# Interface mutations in a nanobody directed at a bacterial carrier domain

The target was a carrier domain-containing protein from Pseudomonadota, and the sequence used may represent a single domain of it. The site combined hydrophobic and acidic side chains from its helices with the adjoining loops. The binder was a 119-residue nanobody (VHH).

Target sequence: MDIPKELSSLLNEVLSLGGRASGFVAETPLLGSIPELDSMAVVTLITAMEERFGIVVDDDDIDGETFATFGSLAAFVQDKLGA

Starting nanobody sequence: EVQLVESGGGVVQPGGSLRLSCAASGSLSSNSDLYWYRQAAGIERELIATIFSPGNTMYVDSVKGRFTISRDNSENTMYLQMNSLRAEDTGLYYCAAFVWRGIGFDEYWGQGTLVTVSS

A model of the two together, with the target as the first chain:
Amino acid sequence: MDIPKELSSLLNEVLSLGGRASGFVAETPLLGSIPELDSMAVVTLITAMEERFGIVVDDDDIDGETFATFGSLAAFVQDKLGA
Amino acid sequence: EVQLVESGGGVVQPGGSLRLSCAASGSLSSNSDLYWYRQAAGIERELIATIFSPGNTMYVDSVKGRFTISRDNSENTMYLQMNSLRAEDTGLYYCAAFVWRGIGFDEYWGQGTLVTVSS
């Protein structure tokens, strides 16, 4: 499984970005920078990530750093899969 | 409920310094991510600096090494120290707080403070 590629696809789907997430790199800011990524979108995205990657995300796993950049979100998914 | 008020904007010479403040009228929890944005005339508002709830910071390239974001939880205040100011730093500066409530968050925005860098 190619985590960055799958995550880009998921972001395009959940946030309706029309393909924009395909160009995201590790340093691409997300939360605070992407207007589509509001509080409800974060909740929806977490649910979609659990389903797509087969991971479990607890409330206390999440903080602002998790969604800071594309790279930090991908690393979060990678860590959950390696656990 | 949190209300944010920016202050410290003004007119400054190129190469000068300003310190912006963002005071919260309510209690900011340790679960808050705090942001500074700026908006030049005719341009989309851009994120420039963030201090996340764990305390780590992030800056866009155009301000790295010149601007420093900090927070004082005891005074419910965030600061932006701006050094080596340039004409292109002119704009309206906004603070924002994203306050986490479990896996969601509430957004709070200030009204903005004007910074003009001109000789």

All structures and mutational effects were computed, and none was measured experimentally. Residues were numbered sequentially along each chain, without an antibody numbering scheme. Each trial was made from, and compared with, the best variant up to that point, called the working design.

In the starting model, the binder's CDR3 placed Phe98, Trp100, Ile103 and Phe105 across a surface that included target Leu31, Val42, Val43, Ile46 and Ile62. Binder Tyr35, Tyr37 and Leu47 met the target loop at Gly32 and Ser33, while Phe52 of CDR2 rested on target Gly64 and Ala68.

## CDR3 aromatics and the neighbouring loops

Trial 1 changed binder Tyr35 to Met in CDR1 and Trp100 to Tyr in CDR3, and was predicted to impair binding. Tyr35 had rested on target Gly32, while Trp100 had spanned target Leu31, Val42, Ile62, Asp63 and Gly64. The variant could not be placed reliably. Tyrosine may have covered this broad patch less fully than tryptophan, although the two mutations were not separated.

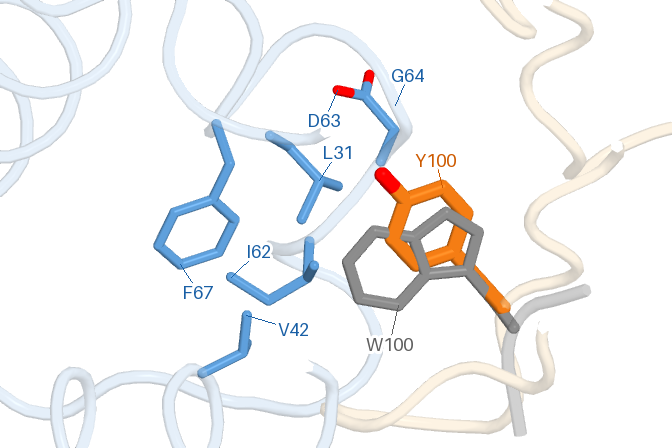
Trp100 to Tyr near target Leu31, Val42 and Ile62, with the old side chain in gray, the new one in orange and target residues in blue. Each close-up shows one of several predicted models, with close polar atoms joined by dashes; the text counts only contacts that most of the models share.

Trial 2 combined Asp33 to His in CDR1 with Asn56 to Tyr in CDR2, and was predicted to be strongly deleterious. Asp33 had only grazed target Leu31 and Gly64, as Asn56 had target Glu65. No dependable binding geometry emerged, and these marginal contacts did not explain so large a loss.

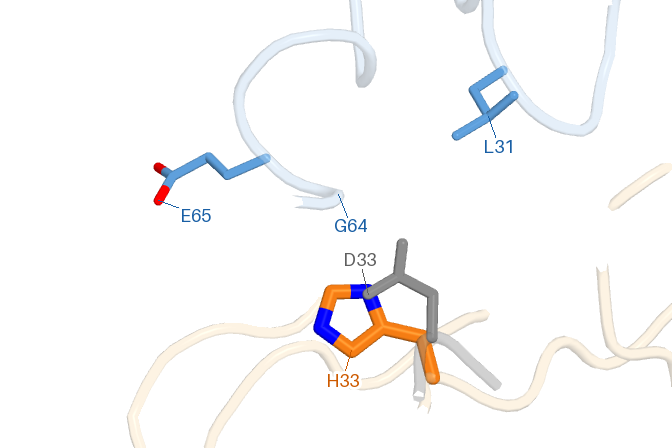
Asp33 to His, overlaid on the earlier design's pose, with target Leu31, Gly64 and Glu65.

In trial 3, Phe98 to Tyr in CDR3 was predicted to be neutral. The ring still lay against target Leu31, although it no longer packed against Gly32. The added hydroxyl appeared to be tolerated without offering an advantage, and the mutation was not kept.

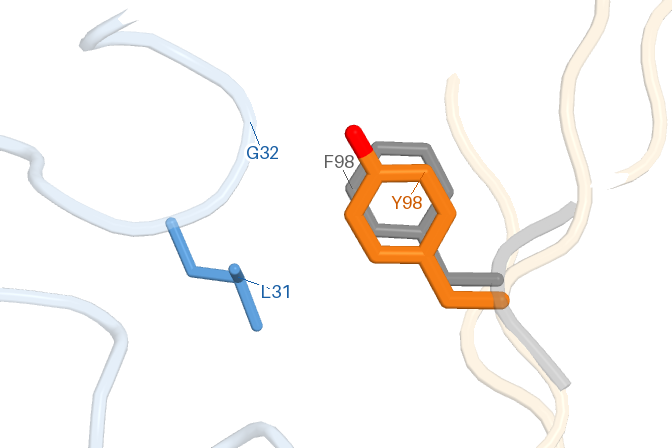
Phe98 to Tyr beside target Leu31 and Gly32.

The trial 4 variant, carrying Asn56 to Trp and Trp100 to His, was expected to be a weaker binder. Its position on the target was uncertain. Histidine offered a smaller, more polar ring to target Leu31, Val42 and Ile62, which could account for the loss, but the added bulk near target Glu65 may also have contributed.

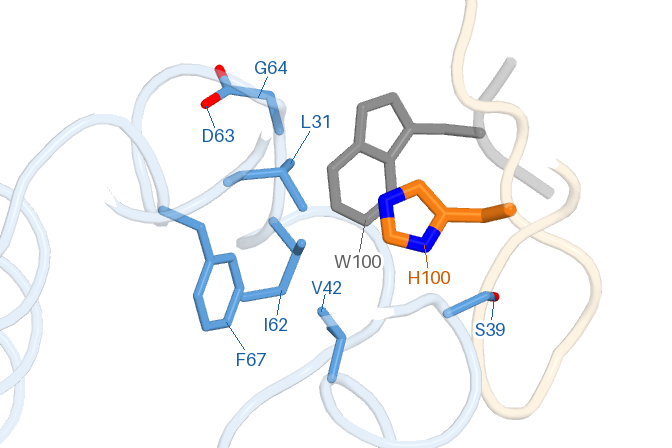
Trp100 to His, overlaid on the earlier design's pose, with target Leu31, Val42, Ile62 and Phe67.

Trial 5 replaced two CDR3 rings, Phe98 to Ile and Phe105 to Leu, and was predicted to be deleterious. Both rings had touched target Leu31. Phe105 had also contacted target Asp38, Ser39 and Val42, with a hydrogen bond from its backbone to Ser39. The new contacts could not be assigned. Since both replacements were hydrophobic, size or ring shape probably mattered at one or both positions.

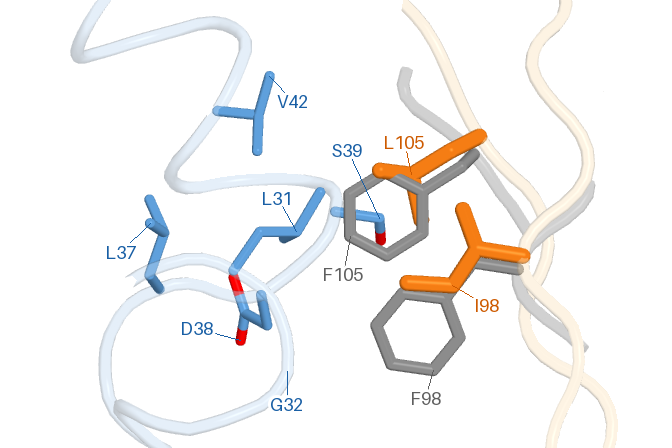
Phe105 to Leu and Phe98 to Ile near target Leu31, Gly32, Asp38, Ser39 and Val42.

Trp100 to Met, made alone in trial 6, was predicted to impair binding severely. The model no longer settled on a credible complex. This trial isolated position 100 and suggested that a flexible hydrophobic chain could not stand in for the broad, rigid indole between target Leu31, Val42 and the Ile62 to Gly64 segment.

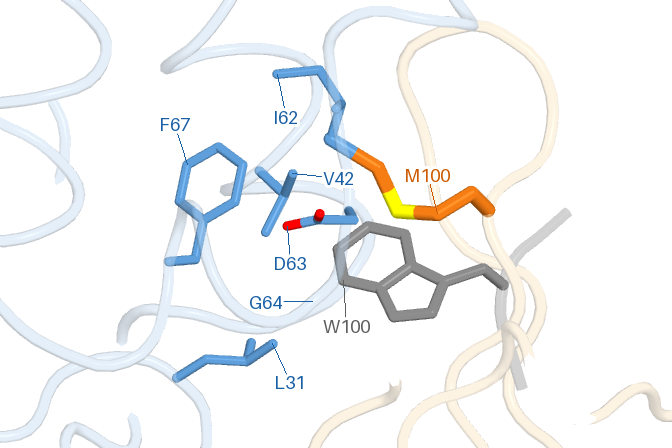
Trp100 to Met among target Leu31, Val42, Ile62, Asp63 and Gly64.

Trial 7 paired Met58 to Phe in CDR2 with Phe98 to Gln, and was predicted to be deleterious. Met58 had made glancing contact with target Ala68 and Thr69, and Phe98 had covered target Leu31 and Gly32. Without a reliable pose, the cost of a stiffer side chain at the rim could not be distinguished from that of an amide beside Leu31.

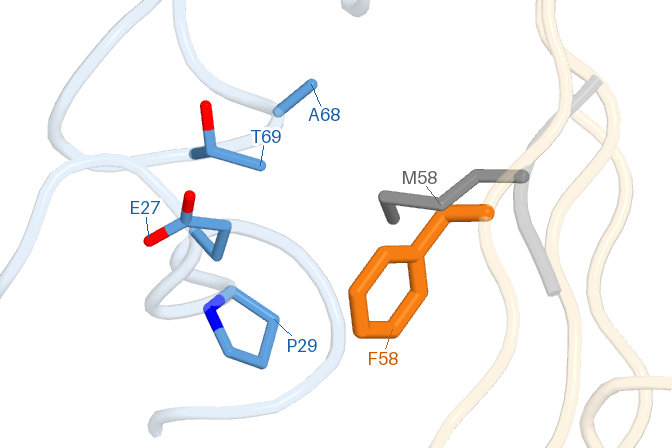
Met58 to Phe near target Glu27, Pro29, Ala68 and Thr69.

## The CDR2 edge and the CDR3 tip

In trial 8, Phe52 to Ile together with Phe98 to Tyr was predicted to be neutral. Ile52 kept the contact with target Gly64 and exchanged Ala68 for Glu65, while Tyr98 lay against target Leu31 and Gly32. An aliphatic side chain therefore seemed adequate at position 52 in this pairing. Neither mutation was carried forward.

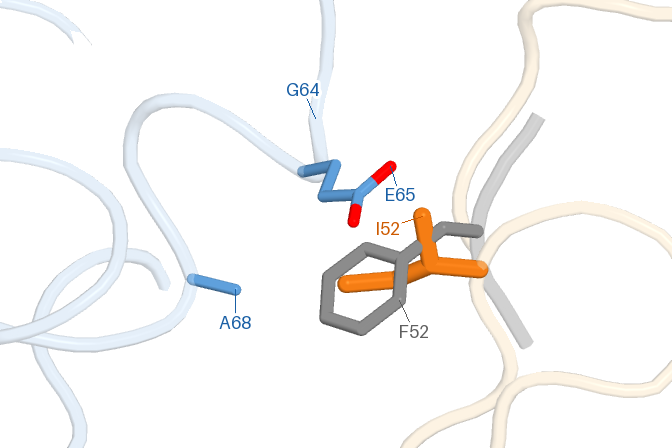
Phe52 to Ile beside target Gly64, Glu65 and Ala68.

Trial 9 introduced Gly102 to Ser and Phe105 to Leu in CDR3, and was predicted to impair binding. Gly102 had only brushed target Asp59, whereas Phe105 had been seated between target Leu31 and the helix bearing Ser39 and Val42. The variant's placement was unresolved. Leu105 was shared with trial 5, which pointed toward a need for the ring without isolating it.

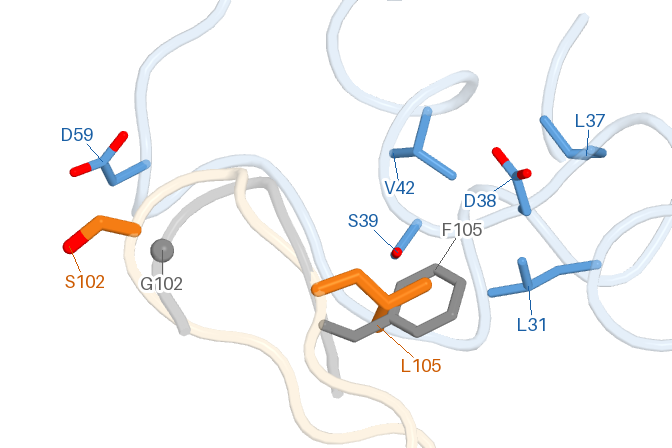
Phe105 to Leu and Gly102 to Ser with target Leu31, Asp38, Ser39, Val42 and Asp59.

With Asn56 to His and Trp100 to Lys, the trial 10 variant was expected to be a weaker binder. Lysine might in principle pair with target Asp63, but no trustworthy structure supported this. A charged chain was probably a poor substitute against target Leu31, Val42 and Ile62. The part played by His56 remained unknown.

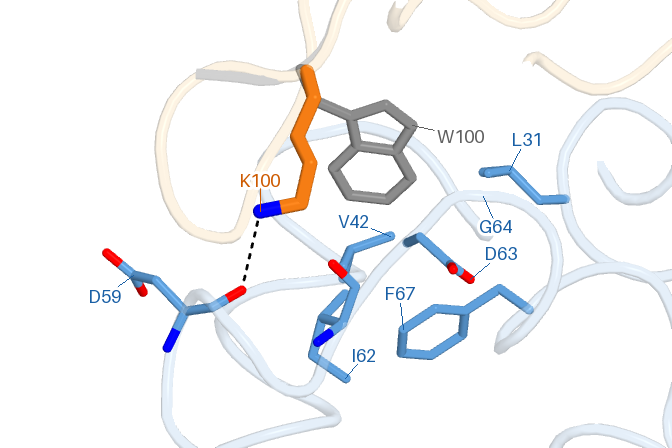
Trp100 to Lys near target Leu31, Val42, Asp59, Ile62 and Asp63.

Trial 11, Phe98 to Glu with Trp100 to Leu, was predicted to be strongly deleterious. It removed two of the rings surrounding target Leu31 and yielded no well-defined complex. Reduced hydrophobic coverage and an extra negative charge facing an acidic target were both plausible causes.

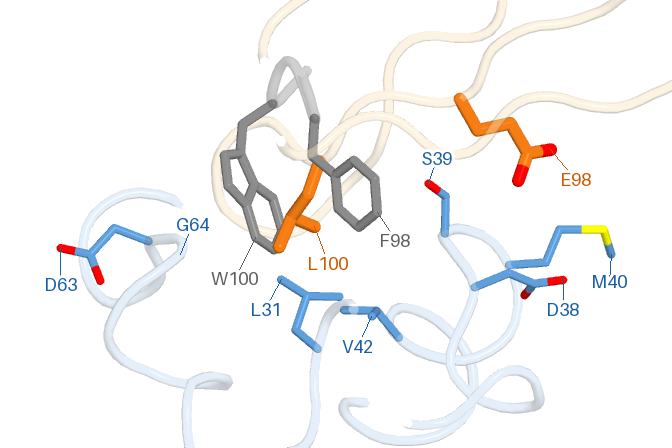
Trp100 to Leu and Phe98 to Glu with target Leu31, Asp38, Val42 and Asp63.

Tyr35 to Ile and Gly102 to Asn, combined in trial 12, were predicted to be neutral and were not retained. Ile35 lost the contact with target Gly32 and found no consistent replacement. Asn102, like the glycine, only skimmed target Asp59. The packing of Tyr35 against the target loop thus appeared dispensable.

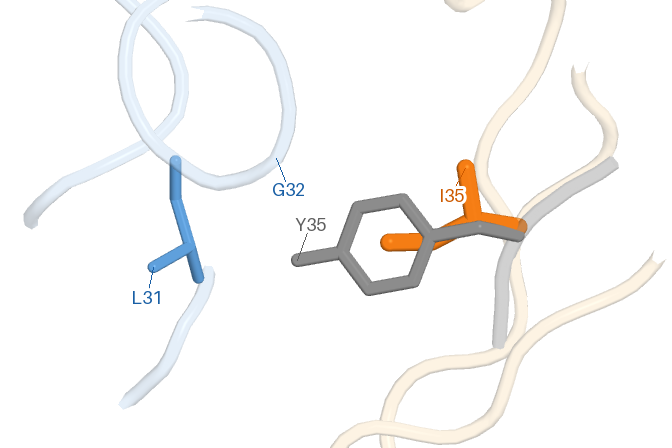
Tyr35 to Ile near target Leu31 and Gly32.

Trial 13 changed Phe52 to Tyr and Ile103 to Thr, giving a variant expected to be a much weaker binder. Ile103 had packed against target Val43, Ile46 and Asp59, and Phe52 against target Gly64 and Ala68. The new arrangement was too uncertain to interpret. Each mutation brought a hydroxyl to a largely nonpolar contact, and either could have been responsible. The starting sequence remained the working design.

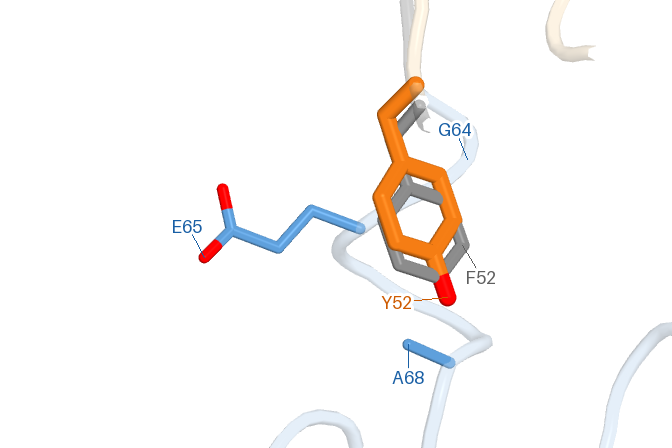
Phe52 to Tyr, overlaid on the earlier design's pose, with target Gly64, Glu65 and Ala68.

## Contacts around target Leu31, Val43 and Glu65

In trial 14, Phe98 to His with Gly104 to Thr, both in CDR3, was predicted to improve binding. His98 kept a ring against target Leu31 but gave up Gly32. Thr104 touched target Ser39 and Val43 as lightly as glycine had, and binder Ile103 lost its packing against target Asp59. The contacts did not explain the gain, although replacing glycine may have restrained the loop. Both mutations entered the working design.

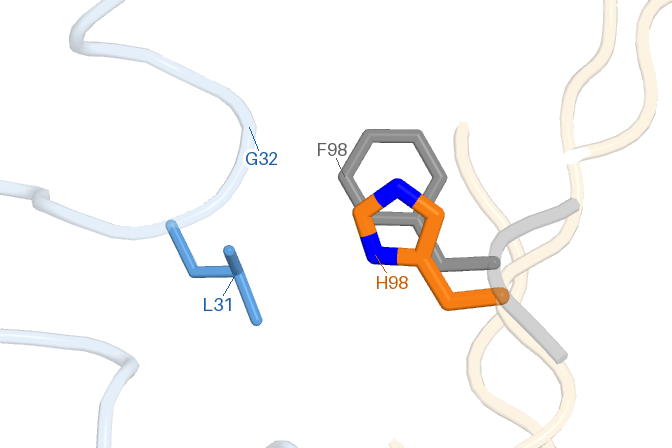
Phe98 to His beside target Leu31 and Gly32.

Trial 15 combined Asp33 to Gln with Phe52 to Lys and was predicted to be deleterious. In the working design, Asp33 had formed a hydrogen bond to the backbone of target Gly64, whereas Gln33 only grazed Gly64 and Glu65. Lys52 made a salt bridge with target Asp63 in place of packing against Gly64, Glu65 and Ala68, and binder Trp100 lost a contact with target Phe67. The charge pair apparently did not repay these losses, and the variant was set aside.

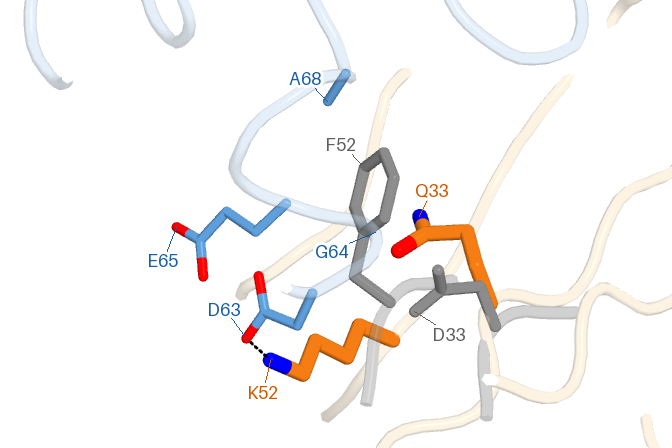
Phe52 to Lys and Asp33 to Gln with target Asp63, Gly64, Glu65 and Ala68.

Tyr35 to Ile and Thr104 to Tyr, made together in trial 16, were predicted to be beneficial. Tyr35 had by then only brushed target Leu31 and Gly32, and Ile35 made no persistent contact. The larger Tyr104 packed against target Val43. Elsewhere, binder Ile103 regained target Asp59, while Trp100 lost target Phe67. Fuller coverage of the helix may have helped, but neither mutation was isolated here. Both were carried forward.

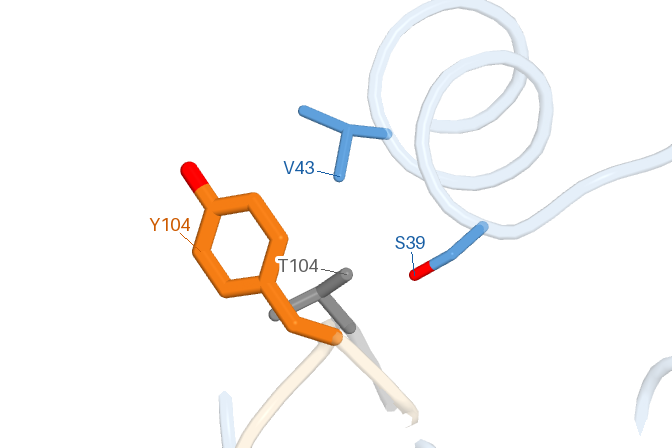
Thr104 to Tyr beside target Ser39 and Val43.

Trial 17 changed only Pro54 to Ser in CDR2 and was predicted to improve binding. Proline had made no lasting contact, whereas serine formed a hydrogen bond with target Glu65, and binder Asn56 gained packing against the same residue. A small hydroxyl donor suits a carboxylate, and removing proline may also have let the loop adjust. Ser54 joined the working design.

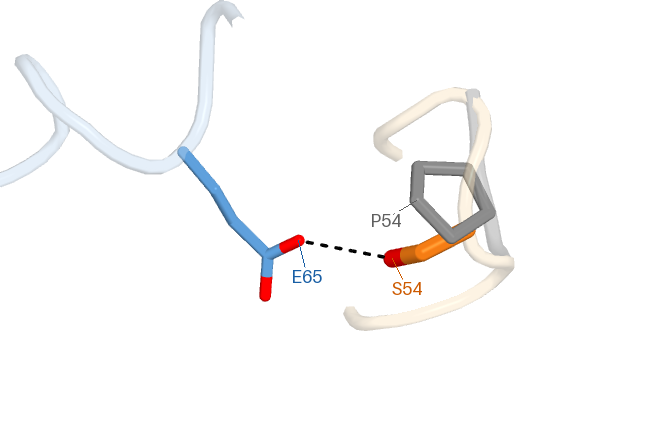
Pro54 to Ser beside target Glu65.

In trial 18, Tyr104 to Thr was predicted to be neutral, so the working design kept tyrosine. Packing against target Val43 gave way to slight contact with Ser39 and Val43. The ring therefore seemed to add little in this background, which cautioned against attributing the gain in trial 16 to Tyr104 alone.

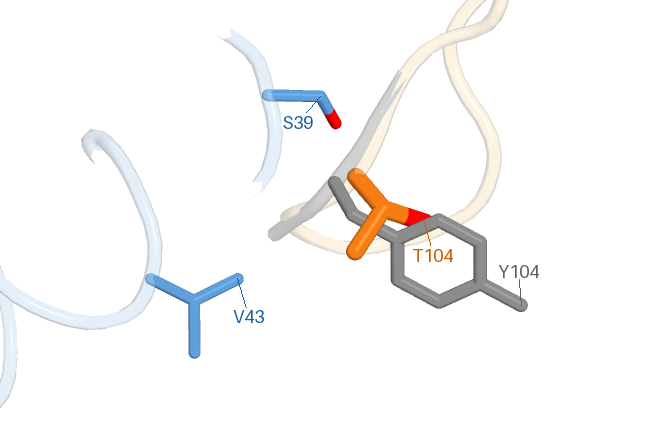
Tyr104 to Thr beside target Ser39 and Val43.

## The complete interface

The best design overall came from trial 17. It differed from the start by Tyr35 to Ile, Pro54 to Ser, Phe98 to His and Gly104 to Tyr. It was expected to be a much stronger binder than the starting nanobody, although its modelled interface was only moderately confident.

Final nanobody sequence: EVQLVESGGGVVQPGGSLRLSCAASGSLSSNSDLIWYRQAAGIERELIATIFSSGNTMYVDSVKGRFTISRDNSENTMYLQMNSLRAEDTGLYYCAAHVWRGIYFDEYWGQGTLVTVSS

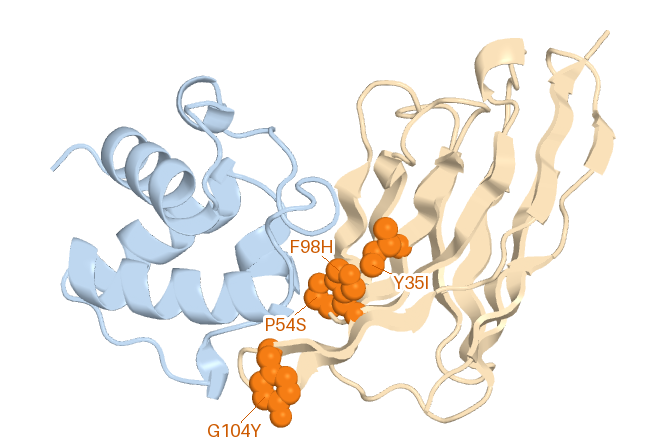
The whole final complex, with the target in pale blue, the binder in pale orange and side chains that differ from the start as orange spheres.

The predictions favored a hydrophobic CDR3 core, with binder Trp100 across target Leu31, Val42 and Ile62, Ile103 against target Val43 and Ile46, and Phe105 beside target Leu31 and Ser39. The evidence was firmest for tryptophan at position 100, since the other two were changed only alongside other mutations. Binder position 98 accepted a ring (Phe, Tyr or His) against target Leu31, position 104 accepted Thr or Tyr, and position 35 needed no direct contact.

Around this core, framework Tyr37 kept its hydrogen bond to the backbone of target Gly32, though it was never varied. In CDR2, the models favored a hydrophobic residue at position 52 and a small hydrogen-bond donor at 54, which together with Asn56 engaged target Glu65. They disfavored smaller replacements for Trp100. On the less direct evidence of paired mutations, they also disfavored removing the rings at 98 or 105, adding polarity at 52 or 103, and enlarging Asp33 or Asn56.